Student: The target is the ACT domain-containing protein from Xanthomonadaceae, and the binder is a 90-residue minibinder.
Target sequence: PVPGQLRHFRFAPRVEFSESAGGRRTRISLVAPDRPGLLADVAHVLRMQHLRVHDARIATFGERAEDQFQITDEHDRPLSESARQALRDALCACLDPV
Starting binder: MSELERVLEENEFVFAQIIPVDENGREIDPEATIQALEKEELREALRRVSEGSGRYKIRVYTANSGHGSSGGRPPYEFLLERANAALLAQ

The predicted pose of the binder on its target:
Amino acid sequence: PVPGQLRHFRFAPRVEFSESAGGRRTRISLVAPDRPGLLADVAHVLRMQHLRVHDARIATFGERAEDQFQITDEHDRPLSESARQALRDALCACLDPV
Amino acid sequence: MSELERVLEENEFVFAQIIPVDENGREIDPEATIQALEKEELREALRRVSEGSGRYKIRVYTANSGHGSSGGRPPYEFLLERANAALLAQ
């Protein structure tokens, strides 16, 4: 229908990684449409992947959530490239609108 | 039982932060904020900070918390006094 196409520039979730704390941690920058349960879904993913959260900045700008986390694995090490990819996939899957 | 304990009991816990604040309740030193993904992490952290003399705010996100905009509830916030932290940390 026309209304869905008029707003069809869909705002897909974005998940970006960078190094933080002098390379001792991995930073996640997450931008997604806000909704009830969004943070619960994110926290569940982090919990299920046995990640530790050392810093969290949780913000919204209108209907857009912008969160940043500094994380490590359970041994306080930054995530490998493959672990980052697995985490990105899990986060994007849970953040897509249904 | 404190209001914090009631919130933890009556709601599905998602995430919590223990945030250092100044005497006016303004958040200071974001690097010292403690993050807790589990209720037991929160309890342990509260016990630990209760042994010090700082002022803290506890922010608790529950399953109904959004980021405060799209029909989700804002997170619960509590001012931590040393005595209240010790009660929770049992």
Every structure and every effect on binding discussed here comes from a structure prediction model, not from a laboratory test. The first mutant is p.Glu31Asn + p.Leu37Phe, with both changes in binder loops. In the parent, Glu31 has no steady contact with the target. Leu37 sits against the target's Ala43, Leu46 and Val53, and its backbone hydrogen-bonds to Arg47. Does this variant bind more tightly than the parent?

Tutor: No; the predicted binding is weaker, so the starting design remains the parent. The model finds no reliable placement for the mutant, so there are no new contacts to read. Phe is greasy like Leu, so lost hydrophobicity is not an obvious explanation, and the two changes can't be separated here.

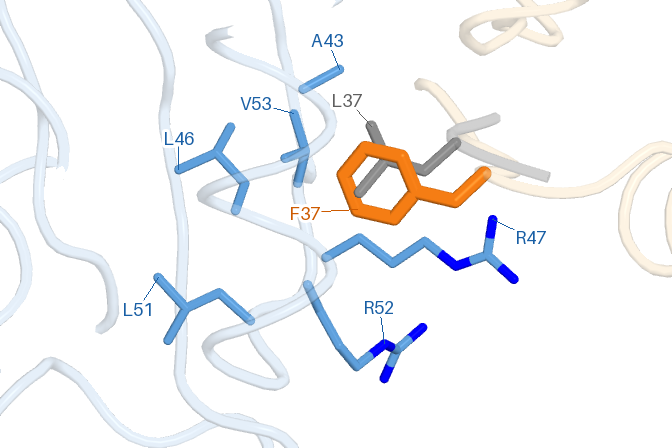
The binder's p.Leu37Phe change, with the old side chain in gray, the new one in orange and the target's Ala43, Leu46, Arg47, Leu51, Arg52 and Val53 in blue. Each close-up shows one of several predicted models, with close polar atoms joined by dashes; the description keeps to bonds found in a majority of the models.

Student: Next is p.Gly68Tyr, in the binder loop that lies near the target's Asp34. Gly68 has no side chain and makes only marginal contact with that residue. How does the change affect the predicted favourability of binding?

Tutor: It goes down, and the parent stays as it is. The model can't settle on a pose for the Tyr68 mutant. A likely reason is size: a large aromatic ring replaces a residue with no side chain, in a loop already close to the target.

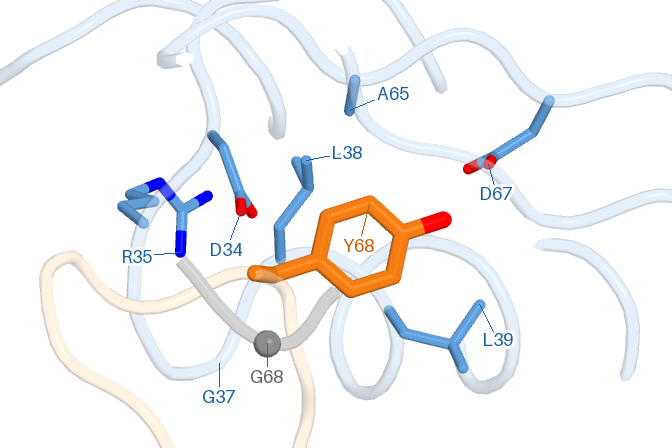
The binder's p.Gly68Tyr change, laid onto the earlier design's pose, near the target's Asp34, Arg35, Gly37, Leu38, Leu39, Ala65 and Asp67.

Student: Say we engineer p.Leu37Ala into the binder, on its own. Leu37 is the loop residue that fills the space by Ala43, Leu46 and Val53 of the target, with its backbone bonded to Arg47. Predicted gain, loss, or no real change?

Tutor: Loss, by the prediction, so Leu37 stays in the parent. Again no dependable pose emerges. Ala keeps only a stub of the Leu side chain, so the probable cause is that too little greasy surface is left to cover those three target residues.

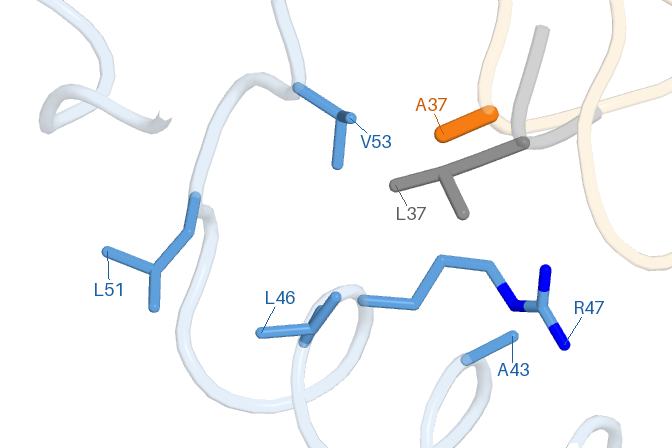
The binder's p.Leu37Ala change, beside the target's Ala43, Leu46, Arg47, Leu51 and Val53.

Student: I'm worried p.Ser70His might wreck binding. Ser70 is in the same loop as Gly68 and only grazes the target's Pro36. Should I be?

Tutor: No, predicted binding is essentially unchanged, and the parent keeps Ser70. The His70 side chain does find new partners: it hydrogen-bonds to the backbone of the target's Gly62 and rests against Gly62 and Glu63. Those contacts don't translate into a predicted gain, and the contact list doesn't say why.

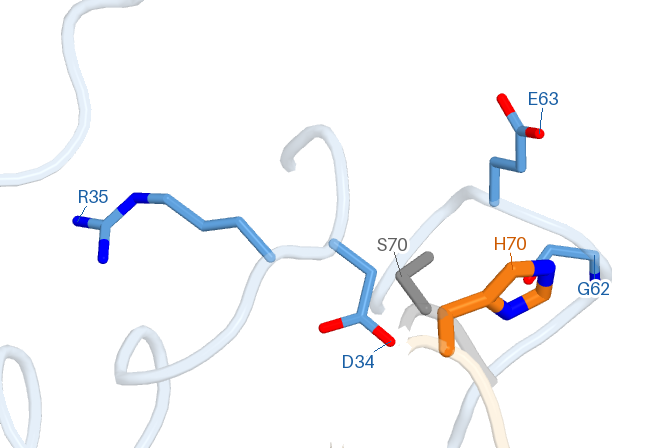
The binder's p.Ser70His change, with the target's Asp34, Arg35, Gly62 and Glu63.

Student: Now p.Thr33Leu, in a binder loop where Thr33 lightly meets the target's His54. Is this mutant predicted to bind more tightly than the parent?

Tutor: No, weaker binding is predicted, and the parent is unchanged. The model gives no trustworthy pose for Leu33. Leu is larger than Thr and lacks its hydroxyl, so either bulk or lost polarity may be to blame; this one mutant can't tell them apart.

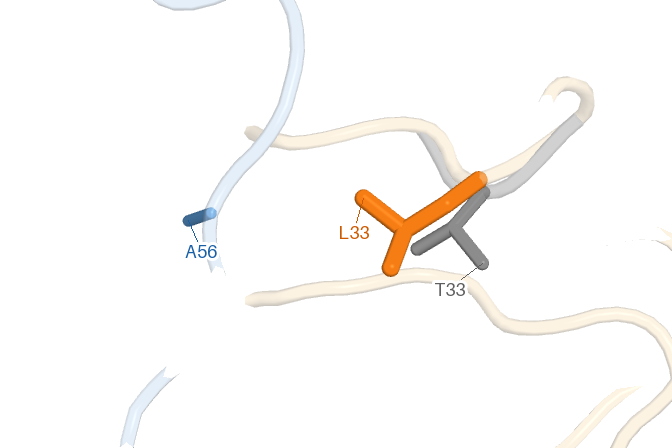
The binder's p.Thr33Leu change, laid onto the earlier design's pose, with the target's Ala56.

Student: How is the predicted favourability of binding affected by p.Phe15Tyr? Phe15 is on the binder's first strand, and its ring lies against Ala56 and Ile58 of the target.

Tutor: It goes down, so Phe15 stays. The mutant's pose is too uncertain to interpret. The two rings are nearly the same size, and what Tyr adds is a polar hydroxyl. The likely problem is placing that group where the neighbours are the greasy Ala56 and Ile58.

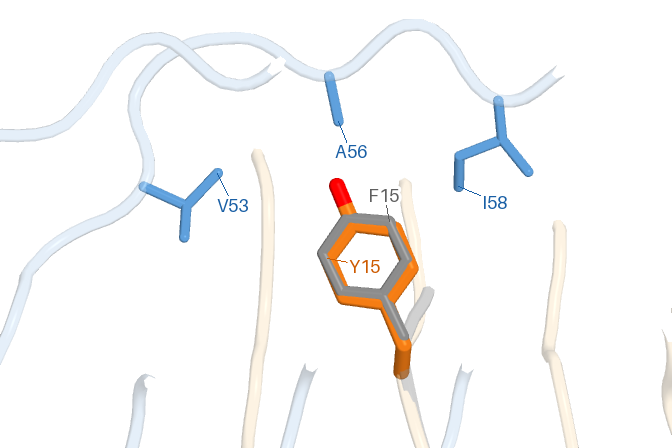
The binder's p.Phe15Tyr change, with the target's Val53, Ala56 and Ile58.

Student: Say we engineer p.Gln35Tyr + p.Leu88Ala. Gln35, on the second strand, lies along the target's Val53, His54 and Asp55. Leu88, in the third helix, has no steady contact with the target. Predicted gain, loss, or no real change?

Tutor: No real change is predicted, and neither change is carried forward. Tyr35 keeps all three of Gln35's contacts, adds Ala56, and its side chain hydrogen-bonds to the Ala56 backbone. Meanwhile the binder's Phe15 loses its own contact with Ala56. One plausible reading is that the gain and the loss offset each other. Ala88 touches nothing on the target.

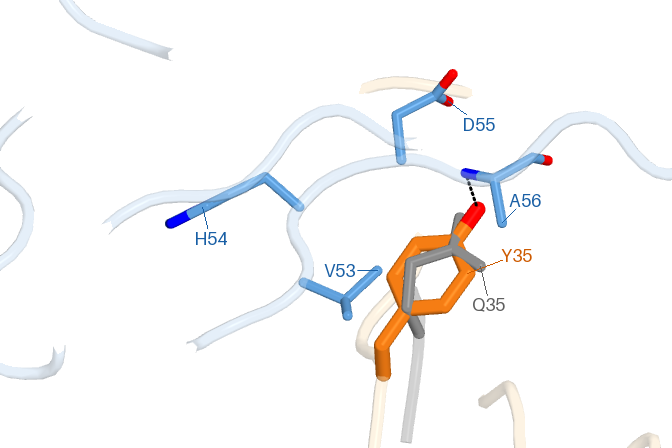
The binder's p.Gln35Tyr change, with the target's Val53, His54, Asp55 and Ala56.

Student: I'm worried p.Leu37Gly + p.Ser70Tyr might wreck binding. Leu37 still covers the target's Ala43, Leu46 and Val53 and bonds to Arg47 through its backbone, while Ser70 just brushes Pro36. Should I be?

Tutor: Yes, binding is predicted to worsen, and the parent holds. No firm pose comes out. Gly37 has no side chain to offer those greasy target residues, which probably hurts, but Tyr70 arrives in the same mutant and may share the blame.

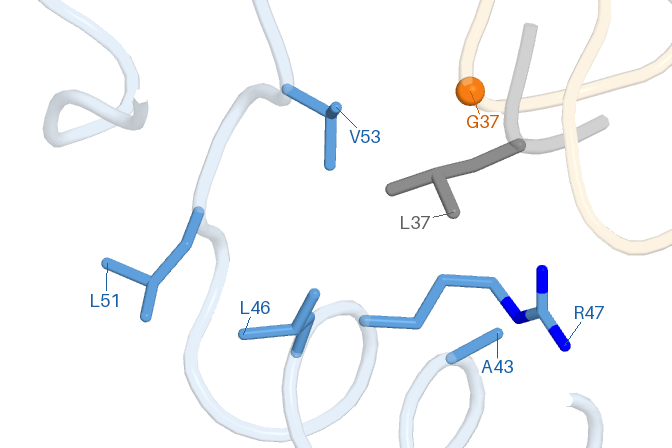
The binder's p.Leu37Gly change, with the target's Ala43, Leu46, Arg47, Leu51 and Val53.

Student: Then p.His67Phe. His67 is in a binder loop, surrounded by the target's Leu38, Ile58, Ala59, Thr60 and Ala65, and it hydrogen-bonds to the target's Asp67. Is the Phe67 variant predicted to bind more tightly?

Tutor: No, it is predicted to bind more weakly, so His67 remains. The model can't place this mutant with confidence. Phe is still a flat aromatic ring, but it can't make a hydrogen bond to Asp67. Losing that polar partner is the likeliest cost.

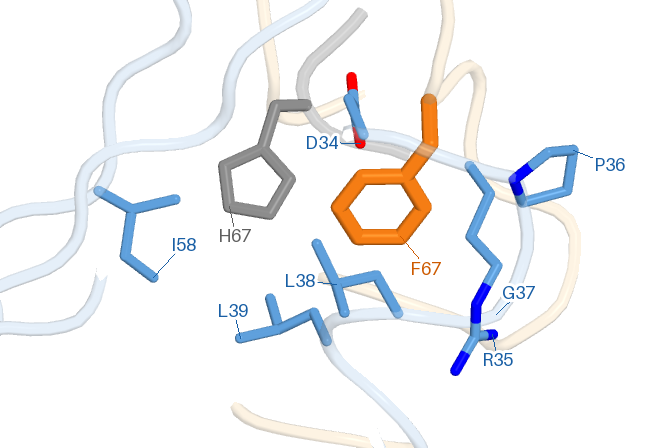
The binder's p.His67Phe change, laid onto the earlier design's pose, with the target's Asp34, Arg35, Pro36, Gly37, Leu38, Leu39 and Ile58.

Student: How does p.Ala63Arg affect the predicted favourability of binding? Ala63 is in a binder loop and has no steady contact with the target.

Tutor: It goes up, and this mutant becomes the new parent. Arg63 now lies against the target's Ala40. The likely reason is reach: a long side chain can touch a surface that the short Ala side chain leaves uncovered.

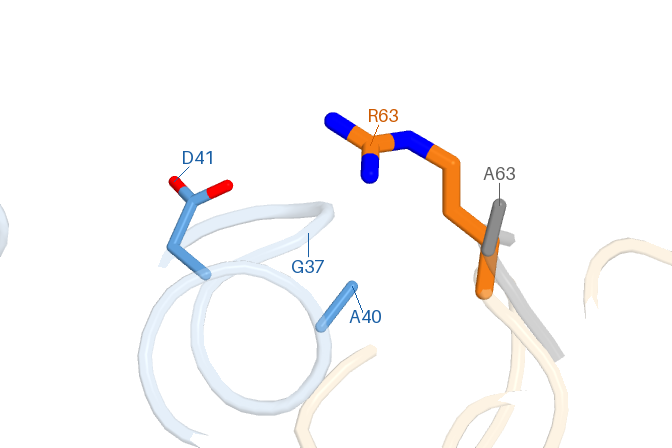
The binder's p.Ala63Arg change, with the target's Gly37, Ala40 and Asp41.

Student: On that Arg63 parent, say we engineer p.Gln35His + p.Leu37Trp. Gln35 touches the target's Val53, His54 and Asp55. Leu37 touches Ala43, Leu46, Arg47 and Val53, with its backbone bonded to Arg47. Predicted gain, loss, or no real change?

Tutor: Gain, and a large one by the prediction; both changes go into the new parent. Trp37 keeps every Leu37 contact, adds Arg52, and its side chain hydrogen-bonds to the backbone of the target's Leu51. His35 gives up Val53 but reaches Ala56, with a side-chain hydrogen bond to that residue's backbone. Elsewhere, the binder's Glu38 pairs with the target's Arg47, and Glu41 with Arg52. Trp probably suits this spot because it combines a broad greasy surface with a polar ring nitrogen, which Leu, Ala, Gly and Phe all lack. Still, the two changes come together, so neither can claim the gain alone.

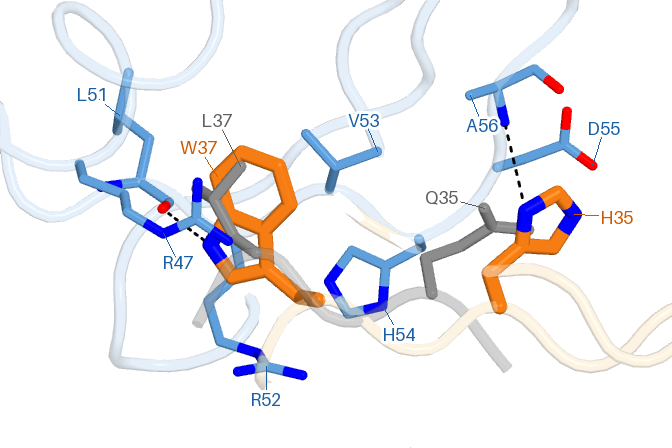
The binder's p.Gln35His and p.Leu37Trp changes, with the target's Arg47, Leu51, Arg52, Val53, His54, Asp55 and Ala56.

Student: I'm worried p.Asn11His + p.Ser70Pro might wreck binding. Asn11 is in a loop with no steady target contact, and Ser70 now skims the target's Asp34, Arg35 and Pro36. Should I be?

Tutor: Yes, binding is predicted to be far worse, and the parent stands. Pro70 has no steady contact with the target, and neither does His11. The damage spreads: the binder's Trp37 loses Arg52, and His67 loses its packing on Thr60 and Asp67. Proline restricts the backbone, so it may disturb the loop that carries His67, though His11 can't be ruled out as a contributor.

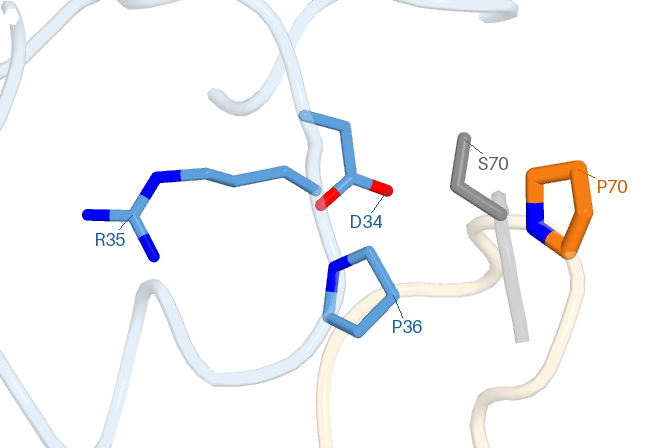
The binder's p.Ser70Pro change, with the target's Asp34, Arg35 and Pro36.

Student: What about p.Arg63Ala, putting the original residue back? In the current parent, Arg63 lies against the target's Ala40 and forms a salt bridge with Asp41. Is this mutant predicted to bind more tightly?

Tutor: No, it is predicted to bind far more weakly, so Arg63 stays. Ala63 hardly reaches Ala40 and has no charge to offer Asp41. The binder's Val14 also loses its contact with the target's Leu39. The missing salt bridge is a likely part of the cost, and here a single change is responsible.

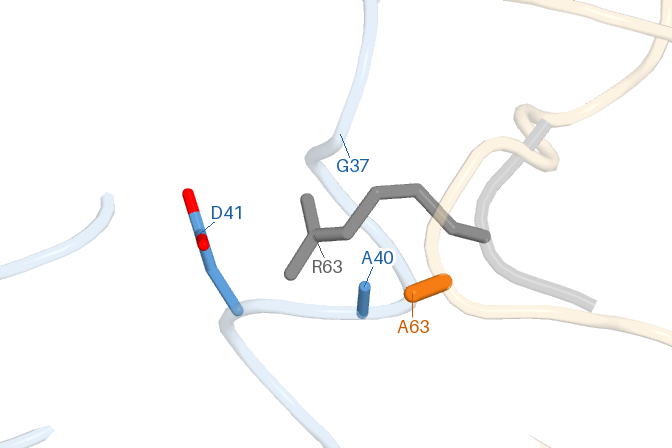
The binder's p.Arg63Ala change, with the target's Gly37, Ala40 and Asp41.

Student: How is predicted favourability affected by p.Arg63Trp + p.Gly71Ile? Arg63 has those same partners, Ala40 and Asp41, and Gly71, in a nearby loop, barely meets the target's Pro36.

Tutor: It goes down sharply, and the parent is kept. Trp63 turns up against the target's Pro36 and Gly37 instead, and Ile71 against Arg35 and Pro36. The whole binder shifts: Val14 loses its backbone hydrogen bond to Arg47, and Trp37 loses both its bond to the Leu51 backbone and its contact with Arg52. Trp has no positive charge for Asp41, which probably matters, but Ile71 may be contributing to the shift.

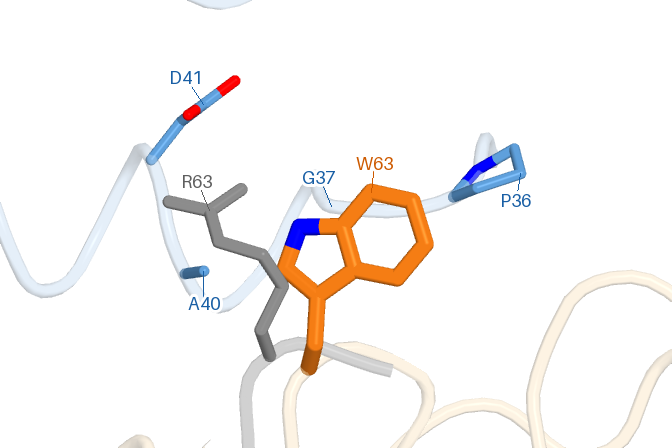
The binder's p.Arg63Trp change, with the target's Pro36, Gly37, Ala40 and Asp41.

Student: Say we engineer p.Ser53Pro, in a binder loop where Ser53 has no steady contact with the target. Predicted gain, loss, or no real change?

Tutor: No real change is predicted, and the parent keeps Ser53. Pro53 doesn't touch the target either. The simplest inference is that this loop is remote enough from the interface to accept a stiffer residue.

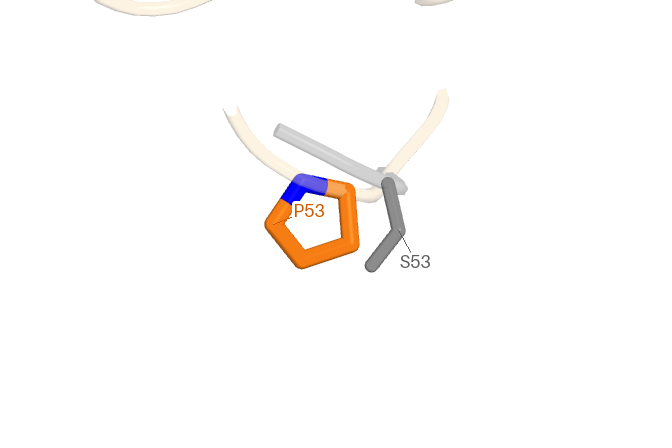
The binder's p.Ser53Pro change, with no target residue close enough to be drawn.

Student: I'm worried p.Leu88Ala, this time alone, might wreck binding. Leu88 is in the third helix, without steady target contact. Should I be?

Tutor: No, the prediction leaves binding about where it is, and the parent is unchanged. Ala88 makes no steady target contact either, so trimming this side chain probably takes nothing from the interface.

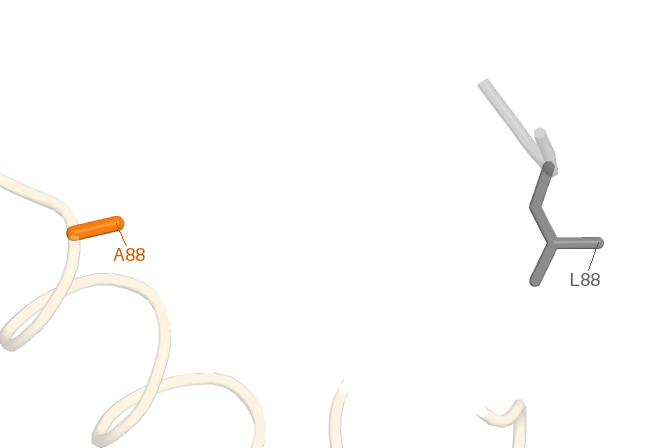
The binder's p.Leu88Ala change, with the old binder laid onto the new pose and no target residue close enough to be drawn.

Student: And its neighbour, p.Leu87Ala? Leu87 has no steady contact with the target either. Is the mutant predicted to bind more tightly?

Tutor: No, predicted binding is essentially unchanged, and the parent keeps Leu87. Ala87 is likewise away from the target, so the same inference applies: there is no direct contact to lose.

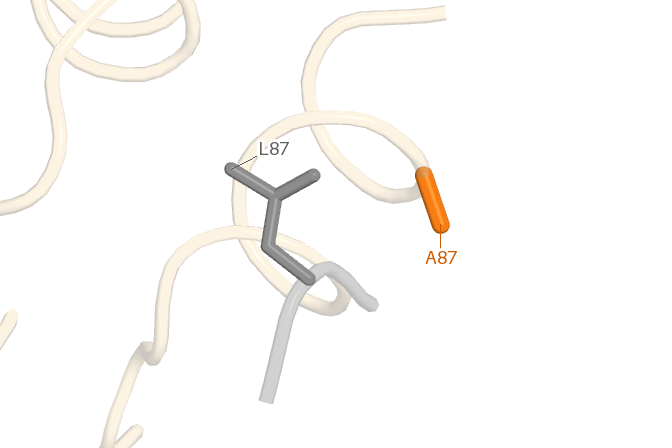
The binder's p.Leu87Ala change, with the old binder laid onto the new pose and no target residue close enough to be drawn.

Student: Which design is the overall best, then?

Tutor: The parent carrying p.Gln35His + p.Leu37Trp + p.Ala63Arg. It is predicted to bind far better than the starting design.
Final binder: MSELERVLEENEFVFAQIIPVDENGREIDPEATIHAWEKEELREALRRVSEGSGRYKIRVYTRNSGHGSSGGRPPYEFLLERANAALLAQ

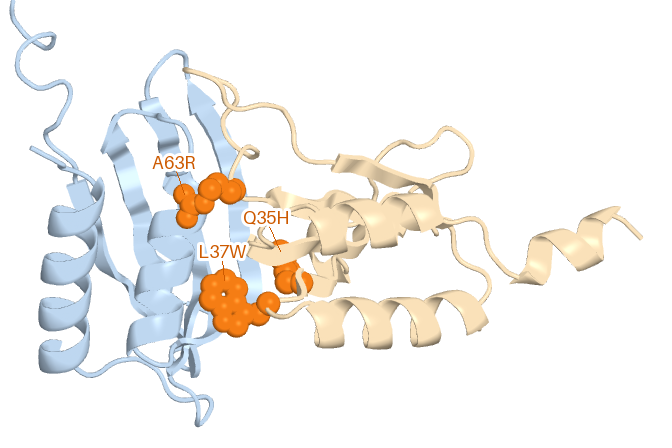
The whole final complex, with the target in pale blue, the binder in pale orange and the side chains that differ from the start as orange spheres.

Student: So what does this target want from a binder?

Tutor: The predictions favor a large, greasy side chain at binder position 37, over the target's Ala43, Leu46 and Val53. Trp, which also bonds to the Leu51 backbone, is the best seen, though it arrives with His35. Ala fails there alone; Phe and Gly fail in company with other changes.

At position 35, a side chain that can hydrogen-bond to the Ala56 backbone looks suitable, but Tyr35 does this without a predicted gain, so His35's own share remains open. Position 63 favors a long, positive residue beside Ala40 and Asp41: Arg beats Ala on two different parents, and Trp does poorly alongside Ile71.

Position 15 favors a purely greasy ring against Ala56 and Ile58, so avoid Tyr. Position 67 favors His, which can bond to the target's Asp67, over Phe. Acidic residues at 31, 38 and 41 face the target's Arg57, Arg47 and Arg52 in the final model. Keeping them seems sensible, though none is tested alone.

Near the target's Asp34 to Gly37, avoid bulk at position 68. Position 70 tolerates His, while Tyr and Pro appear only in mutants that do worse, each with a second change. Thr33 is better left alone than swapped for Leu. Positions 53, 87 and 88 tolerate the changes tried but offer no predicted gain, so effort is better spent where the binder meets the target.